# Reading the interface of a minibinder against CheW

The target is the chemotaxis protein CheW from Bacillota: MAEEQLVVFLLGKEEYGISISQVREIIQHEGATKIPNRSDYMEGIINLRGKIIPLVDLSVKFGTKKENAVERRAIIIETAGQELGIIVDAVTEVLKLNDMEIDSVPVTAASYDYVRGLGKKNGRLLVLLDVERLFDSRELVKLQEAIL

The starting design is a minibinder of 73 residues: HLDADSLKVLLRFPIRKARVDHETPASEWRQILDDLERAVRAAQARGPDAELQRDLDEFRRLVEEIERAAAAQ

The two are predicted to dock like this:
């Protein structure tokens, strides 16, 4: 039976999961350097061991209700050859789900490309995201232009 | 087949985006709405859920407003 390991995170009260294989690392969010002419959801940039990494506020991108989380995290991912950080309200655990615990969703009914399914385990309902589809090519170009 | 709790979670995404997205064509929004209405109808037949219906009604209002704006151009 195939199993998938997910990094579970919160945006407000909503639980989300991304594959651990798509996560480079998880760091404390301690702020970002603001830059001009950035996308609404781009908080800014950070210097991570000499690399300039854009940070994206995922609550802003998804339009979720803002919570004043004290200990926010940045999850460093790679998509389309770019490293970037997604800011989330908390990272809570690594969760194993098997195929029977994941419901596929119709692409058009799920909204956009980046929702790949729903995880159901122990009464919990988690939105499973595809990191490679979180940002379209236009969004990625904008993020890259902001740091050059 | 998706249950009411799953559909309420799924509806959050198109509702949020429909309020701010001015680039997606009205025909795509109509397609998304039609798919969700079918799924909701099936779930409501198995057990009515007023919150799910309210969320679907809100999404329908948003799509209809998008369609009206597109027709006015």
């Amino acid at each position: 039976m195939a199993e998938e390991q997910l990094v579970v995170f919160l945006l407000g009260k909503e639980e989300y999961g991304i594959s651990i294989s798509q996560v480079r690392e998880i760091i404390q969010h301690e702020g970002a350097t603001k830059i001009p002419n950035r996308s609404d959801y781009m908080e800014g940039i950070i210097n991570l061991r000499g690399k300039i990494i854009p940070l994206v506020d995922l609550s802003v991108k998804f339009g979720t209700k803002k919570e004043n989380a004290v200990e926010r995290r940045a999850i460093i991912i790679e998509t389309a050859g770019q490293e970037l950080g997604i800011i989330v309200d908390a990272v809570t655990e690594v969760l194993k789900l098997n195929d029977m615990e994941i419901d596929s969703v119709p692409v058009t009914a799920a909204s956009y490309d980046y929702v790949r399914g729903l995880g159901k385990k122990n009464g919990r309902l988690l939105v499973l995201l595809d990191v490679e589809r979180l940002f379209d090519s236009r969004e990625l170009v904008k993020l890259q232009e902001a740091i050059l | 087949h998706l249950d009411a709790d799953s559909l309420k979670v799924l509806l959050r995404f198109p509702i949020r985006k429909a309020r701010v997205d001015h680039e997606t064509p009205a025909s795509e929004w109509r397609q998304i709405l039609d798919d969700l209405e079918r799924a909701v109808r099936a779930a409501q037949a198995r057990g009515p859920d007023a919150e799910l219906q309210r969320d679907l009604d809100e999404f329908r209002r948003l799509v209809e407003e998008i369609e009206r704006a597109a027709a006015a151009q």

The site on CheW combines a strand surface (E14, Y16, L118, K120, L125, V127), a long loop from D103 to V115, and a helix end (V60 to F62) leading into G63 and T64. The binder faces it with two helices and their adjoining loops.

All structures and binding effects described here come from computation, and none has been measured. Each mutant is compared with the reference, the best design up to that point, which is initially the starting design. Changes are always in the binder.

## Helix 1 and the target's strands

Problem: Binder L10 rests against target V105 and L118, while binder R12 packs against target E14 and forms a salt bridge with it. What does L10Q/R12H do?

Solution: It is predicted to be strongly deleterious, and the mutant cannot be placed reliably on CheW. Glutamine probably suits the hydrophobic patch poorly, and the shorter, mostly neutral histidine is unlikely to keep the salt bridge. Either change could be responsible.

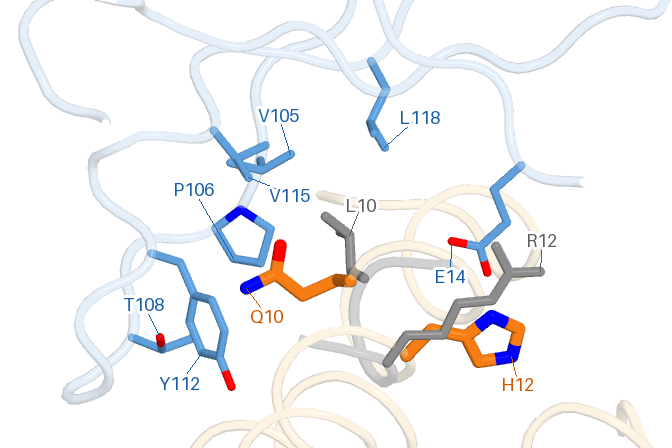
L10Q/R12H near target E14, V105 and L118, with old side chains in gray, new ones in orange and target residues in blue. Only one of the repeated predictions is pictured each time, with dashes for its possible hydrogen bonds; some don't hold up in repeat predictions, and the text doesn't count them.

Problem: Binder D5 only grazes target L125. How does D5N/L10A fare, with a small nonpolar residue replacing the leucine on target V105 and L118?

Solution: Predicted affinity decreases sharply, again without a dependable binding mode. Since D5 is peripheral, the likelier cause is the gap left by shortening L10.

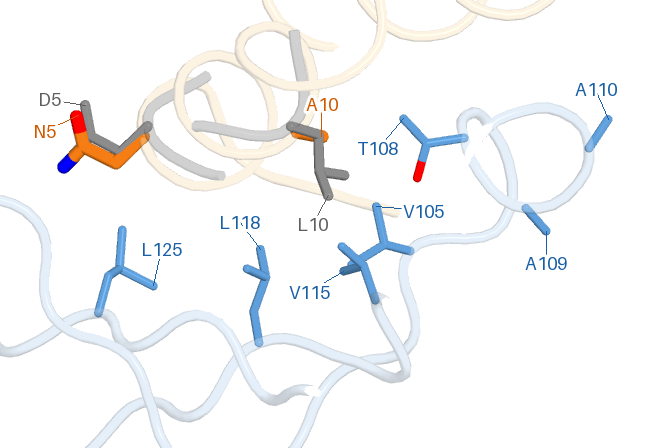
D5N/L10A with target V105, L118 and L125.

Problem: Binder R16 forms a salt bridge with target E14 and lies against target T64. What happens with L10A/R16Y?

Solution: The predicted effect is strongly negative, and the mutant's position is uncertain. L10A is shared with the previous mutant and may suffice as an explanation, so little can be concluded about tyrosine at position 16.

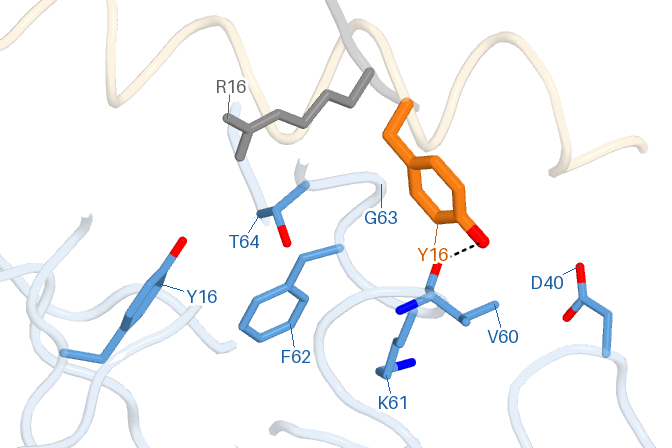
R16Y beside target Y16, F62, G63 and T64.

## Around the rim of the site

Problem: Binder L2 brushes target S104 and P106, and binder R12 pairs with target E14. What follows from L2K/R12Q?

Solution: This mutant is expected to be a weaker binder. K2 packs against target D103 and P106 and forms a salt bridge with D103, but Q12 has no lasting partner. Binder L10 also loses target V105, and binder E23 loses its salt bridge to target R138. The new ion pair apparently does not repay these losses.

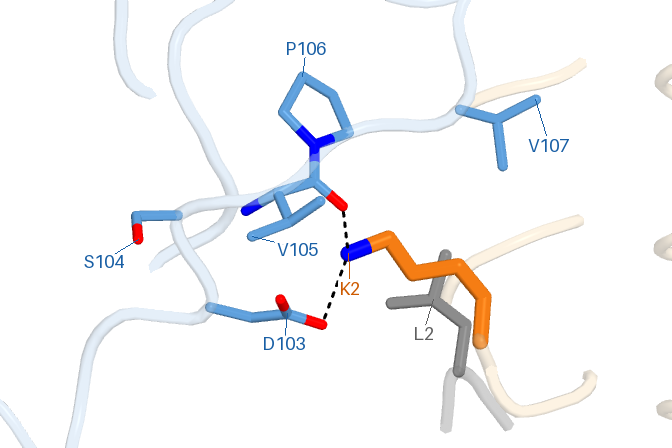
L2K beside target D103, S104 and P106.

Problem: Binder E23 pairs with target R138, and binder D35 hydrogen-bonds to target T108. What is the effect of replacing both acids in E23F/D35A?

Solution: The pair is predicted to be roughly neutral, and the reference stays. Both new side chains merely skim their former partners. Those polar bonds may add little net stability, perhaps because water competes for them.

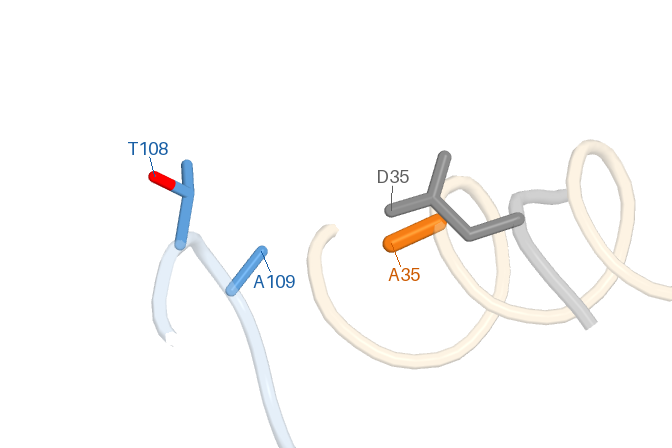
D35A next to target T108 and A109.

Problem: Binder V9 sits against target L125, which binder D5 hardly reaches. How does D5H/V9A compare?

Solution: It is predicted to diminish binding, and no trustworthy complex emerges. Reduced hydrophobic cover of target L125 is a plausible cause, although the histidine may contribute.

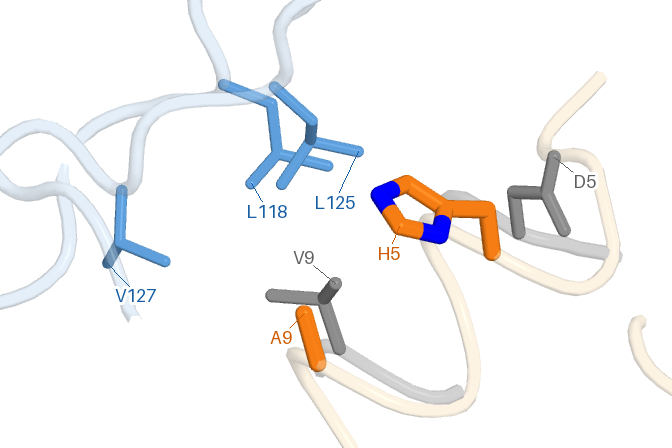
D5H/V9A with target L118, L125 and V127.

Problem: Binder S6 hydrogen-bonds to target K120, and L36 on binder helix 2 touches target A109. What does S6Y/L36V bring?

Solution: Predicted affinity decreases, and the placement is too uncertain to read contacts from. Tyrosine may crowd the space around serine, or valine may fall short of the target loop.

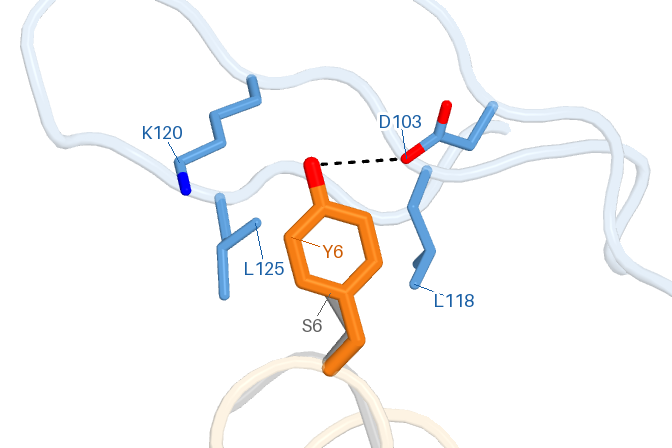
S6Y near target D103, L118, K120 and L125.

## Both helices and the long target loop

Problem: Binder K17 lies against target Y112, and binder E23 pairs with target R138. What comes of shortening both in K17A/E23D?

Solution: The pair is predicted to be beneficial, and this mutant becomes the reference. D23 keeps the salt bridge, while A17 just grazes target F62. Target Y112 now packs against binder P14 and makes a backbone hydrogen bond with binder L10, and binder L2 gains target D103. Removing the lysine may let Y112 settle against helix 1, though neither change is tested alone.

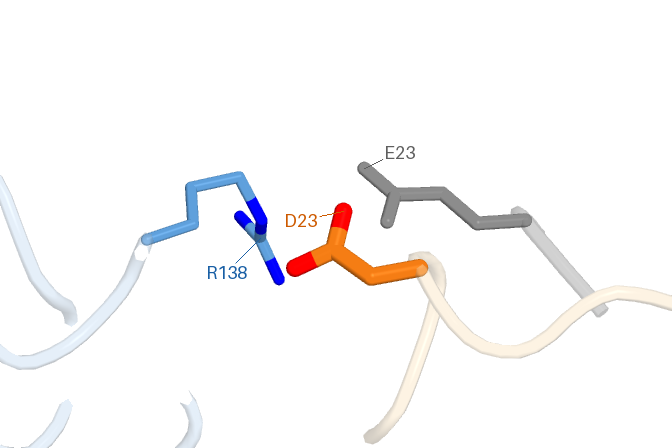
E23D with target R138.

Problem: In this reference, binder L2 contacts target D103 and P106, while binder Q31 hydrogen-bonds to target T108 and touches A109. How does L2K/Q31Y fare?

Solution: It is expected to be a much weaker binder. K2 hydrogen-bonds to the backbone of target S104, but Y31 finds no stable contact. Binder F13, E28 and I32 lose their links to target F62, S111 and V107, respectively. Losses on both helices suggest that the whole binder shifts.

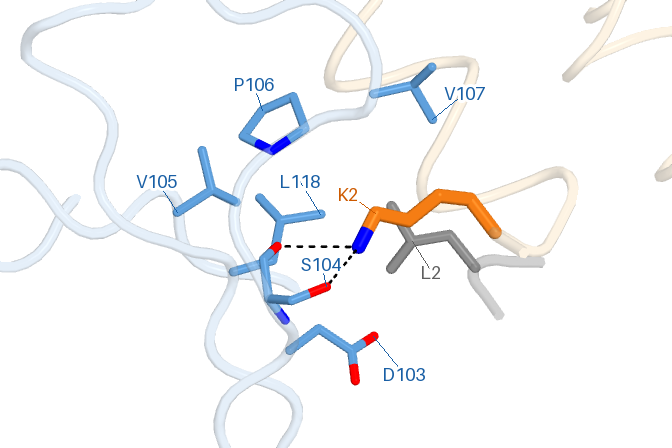
L2K among target D103, S104, P106 and L118.

Problem: Binder F13 nestles against target Y16 and F62. Binder R16 pairs with target E14 and lies along G63 and T64. What does F13Y/R16L do?

Solution: It is predicted to diminish binding greatly, leaving no reliable bound arrangement. A hydroxyl may be costly to bury among the target's aromatic rings, but its effect cannot be separated from that of R16L.

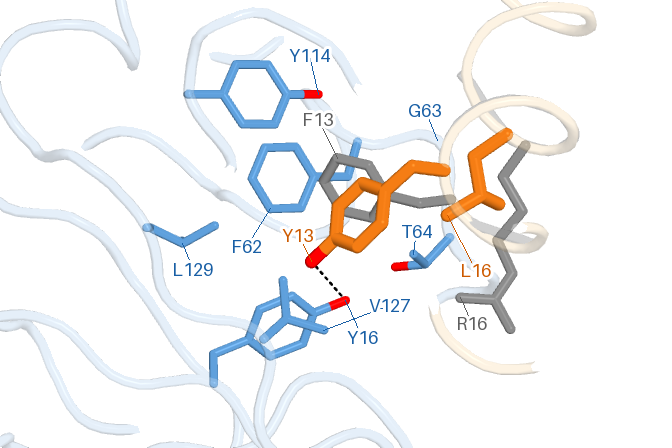
F13Y/R16L with target Y16, F62, T64 and Y114.

Problem: Binder P14 touches target Y112, while binder V20 has no persistent contact. What happens when both become lysine in P14K/V20K?

Solution: The predicted effect is large and negative. K14 forms a salt bridge with target D113, and K20 forms one with target D40 while touching V60 and G63. However, binder L10, E28 and I32 lose their links to target Y112, S111 and V107. The new charge pairs seem to come at the expense of the fit against the long loop.

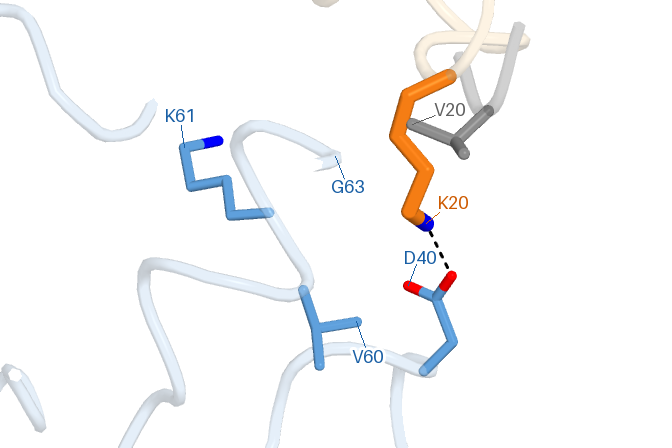
V20K near target D40, V60 and G63.

Problem: Binder E28 hydrogen-bonds to the backbone of target A110 and S111 and to the S111 side chain. Binder L36 now rests on target V107. How do the conservative changes E28Q/L36I play out?

Solution: They are predicted to be deleterious. Q28 only brushes target A109 and A110, and I36 makes no consistent contact. Binder Q31 also lets go of target T108 and A109, as binder I32 does of V107. Helix 2 may depend on the carboxylate's hydrogen bonds, on leucine's shape, or on both.

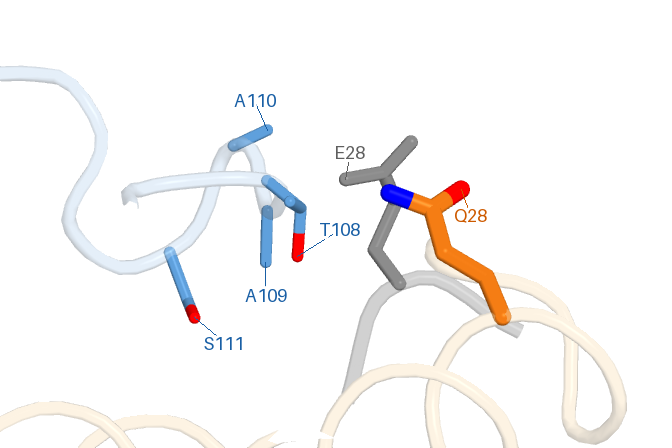
E28Q beside target A109, A110 and S111.

Problem: Binder D5 lies at the fringe of target L125, and binder L36 meets target V107. What is the result of D5L/L36Y?

Solution: Predicted affinity decreases steeply, with no convincing docked structure. Tyrosine may be too bulky beside the target loop, though D5L could also contribute.

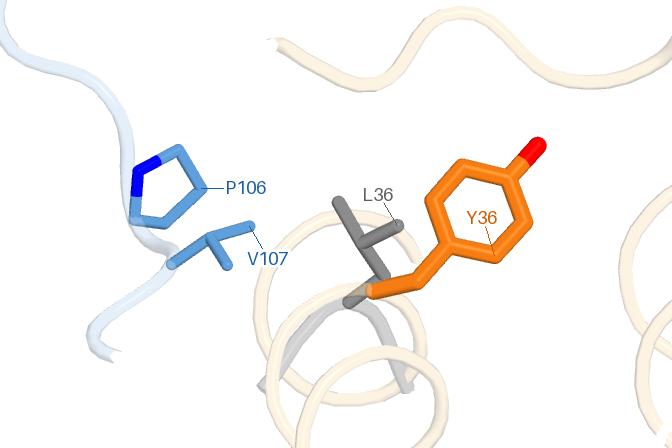
L36Y, overlaid on the earlier design's pose, with target P106 and V107.

## Helix 1 and the target's aromatic residues

Problem: Binder P14 contacts target Y112, and binder R16 pairs with target E14 while touching G63 and T64. What does P14F/R16E, an added ring and a reversed charge, produce?

Solution: It is predicted to boost binding greatly and becomes the reference, retaining K17A/E23D. F14 packs against target V107 and Y112. Binder E16 keeps target G63 and T64 without the salt bridge. Target Y112 loses its backbone hydrogen bond with binder L10 but gains packing from binder A17 and a hydrogen bond from binder D21. Binder L2 also reaches target L118.

Phenylalanine plausibly fills hydrophobic space against the loop, and removing proline may steady the helix. The share due to R16E is unknown, but this mutant evidently manages without the arginine.

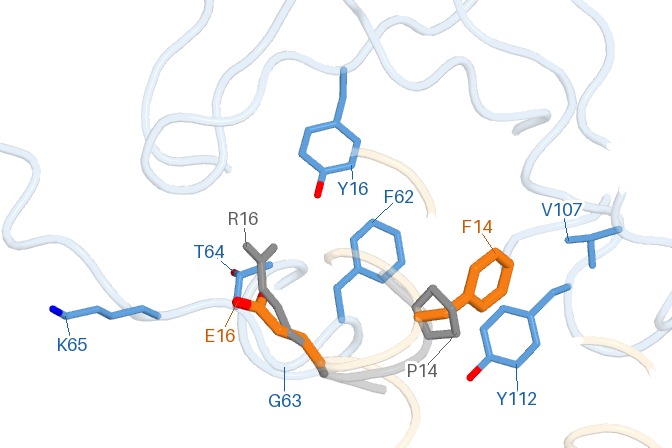
P14F/R16E with target G63, T64, V107 and Y112.

Problem: Binder F14 and I32 both contact target V107 and Y112, and I32 also meets target A109. How does F14H/I32M compare?

Solution: This mutant is expected to be a far weaker binder. H14 and M32 lie against target S111 and A110 instead. Binder D35 gains packing with target T108 and A109, but binder L2 loses target P106 and L118, and binder T24 loses S111. A smaller polar ring and a flexible methionine probably loosen the hydrophobic cluster around target V107 and Y112.

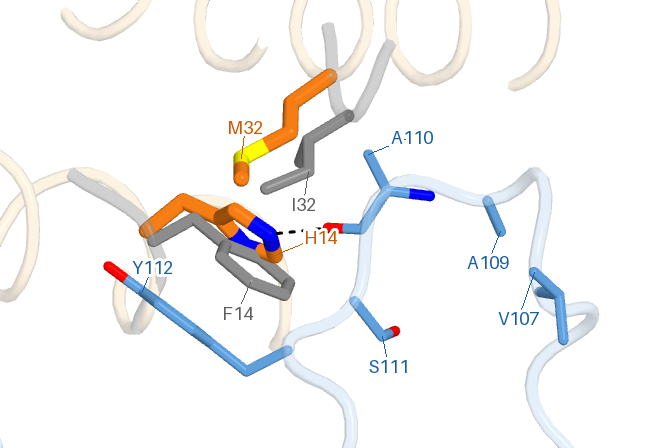
F14H/I32M near target V107, A110, S111 and Y112.

Problem: Binder L10 covers target V105, P106 and L118, while binder F13 is surrounded by target Y16, F62, Y112, Y114 and V115. What does L10V/F13Y do?

Solution: The pair is predicted to be highly deleterious. V10 reaches only target V105, and binder L2 loses target L118. Y13 keeps most of its neighbors and hydrogen-bonds to target Y114. Valine's shorter reach is a likely cause, consistent with the other position 10 mutants, but burying the hydroxyl may also carry a cost.

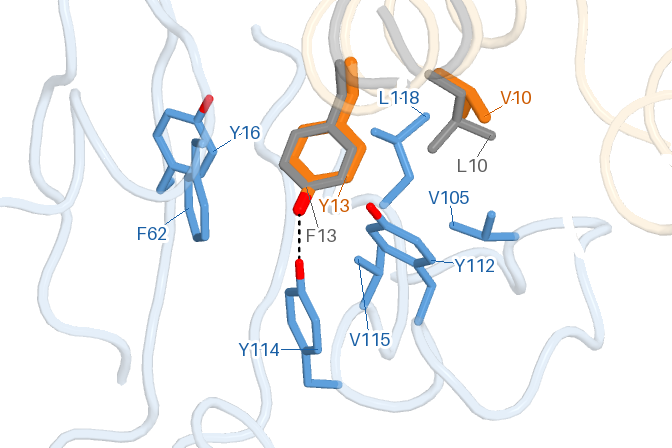
L10V/F13Y with target Y16, F62, V105, Y114 and L118.

## The interface as a whole

The best design carries P14F/R16E/K17A/E23D. Its interface is modelled with confidence, and it is expected to be a much stronger binder than the starting design.

Its sequence is: HLDADSLKVLLRFFIEAARVDHDTPASEWRQILDDLERAVRAAQARGPDAELQRDLDEFRRLVEEIERAAAAQ

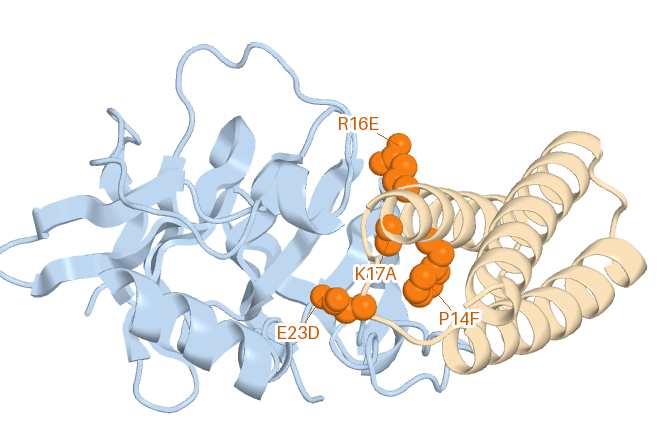
The final complex, with the target in pale blue, the binder in pale orange and the side chains changed by P14F/R16E/K17A/E23D as orange spheres.

The predictions favor a closely fitted hydrophobic face on binder helix 1: valine at 9 against target L125, leucine at 10 spanning target V105 and L118, phenylalanine at 13 in the aromatic pocket, and phenylalanine at 14 against target V107 and Y112. Glutamate at 16 and a small residue at 17 accompany this arrangement. On helix 2, they favor keeping I32 and L36 against target V107, with E28 and Q31 hydrogen-bonding to the long loop. Binder positions 23 and 35 appear more tolerant. Because changes come in pairs, each single-position preference is an inference.

The predictions disfavor shortening binder positions 9 or 10, adding polarity at 13 or 14, reshaping 36, and gaining salt bridges at the rim while giving up contact with the target's long loop.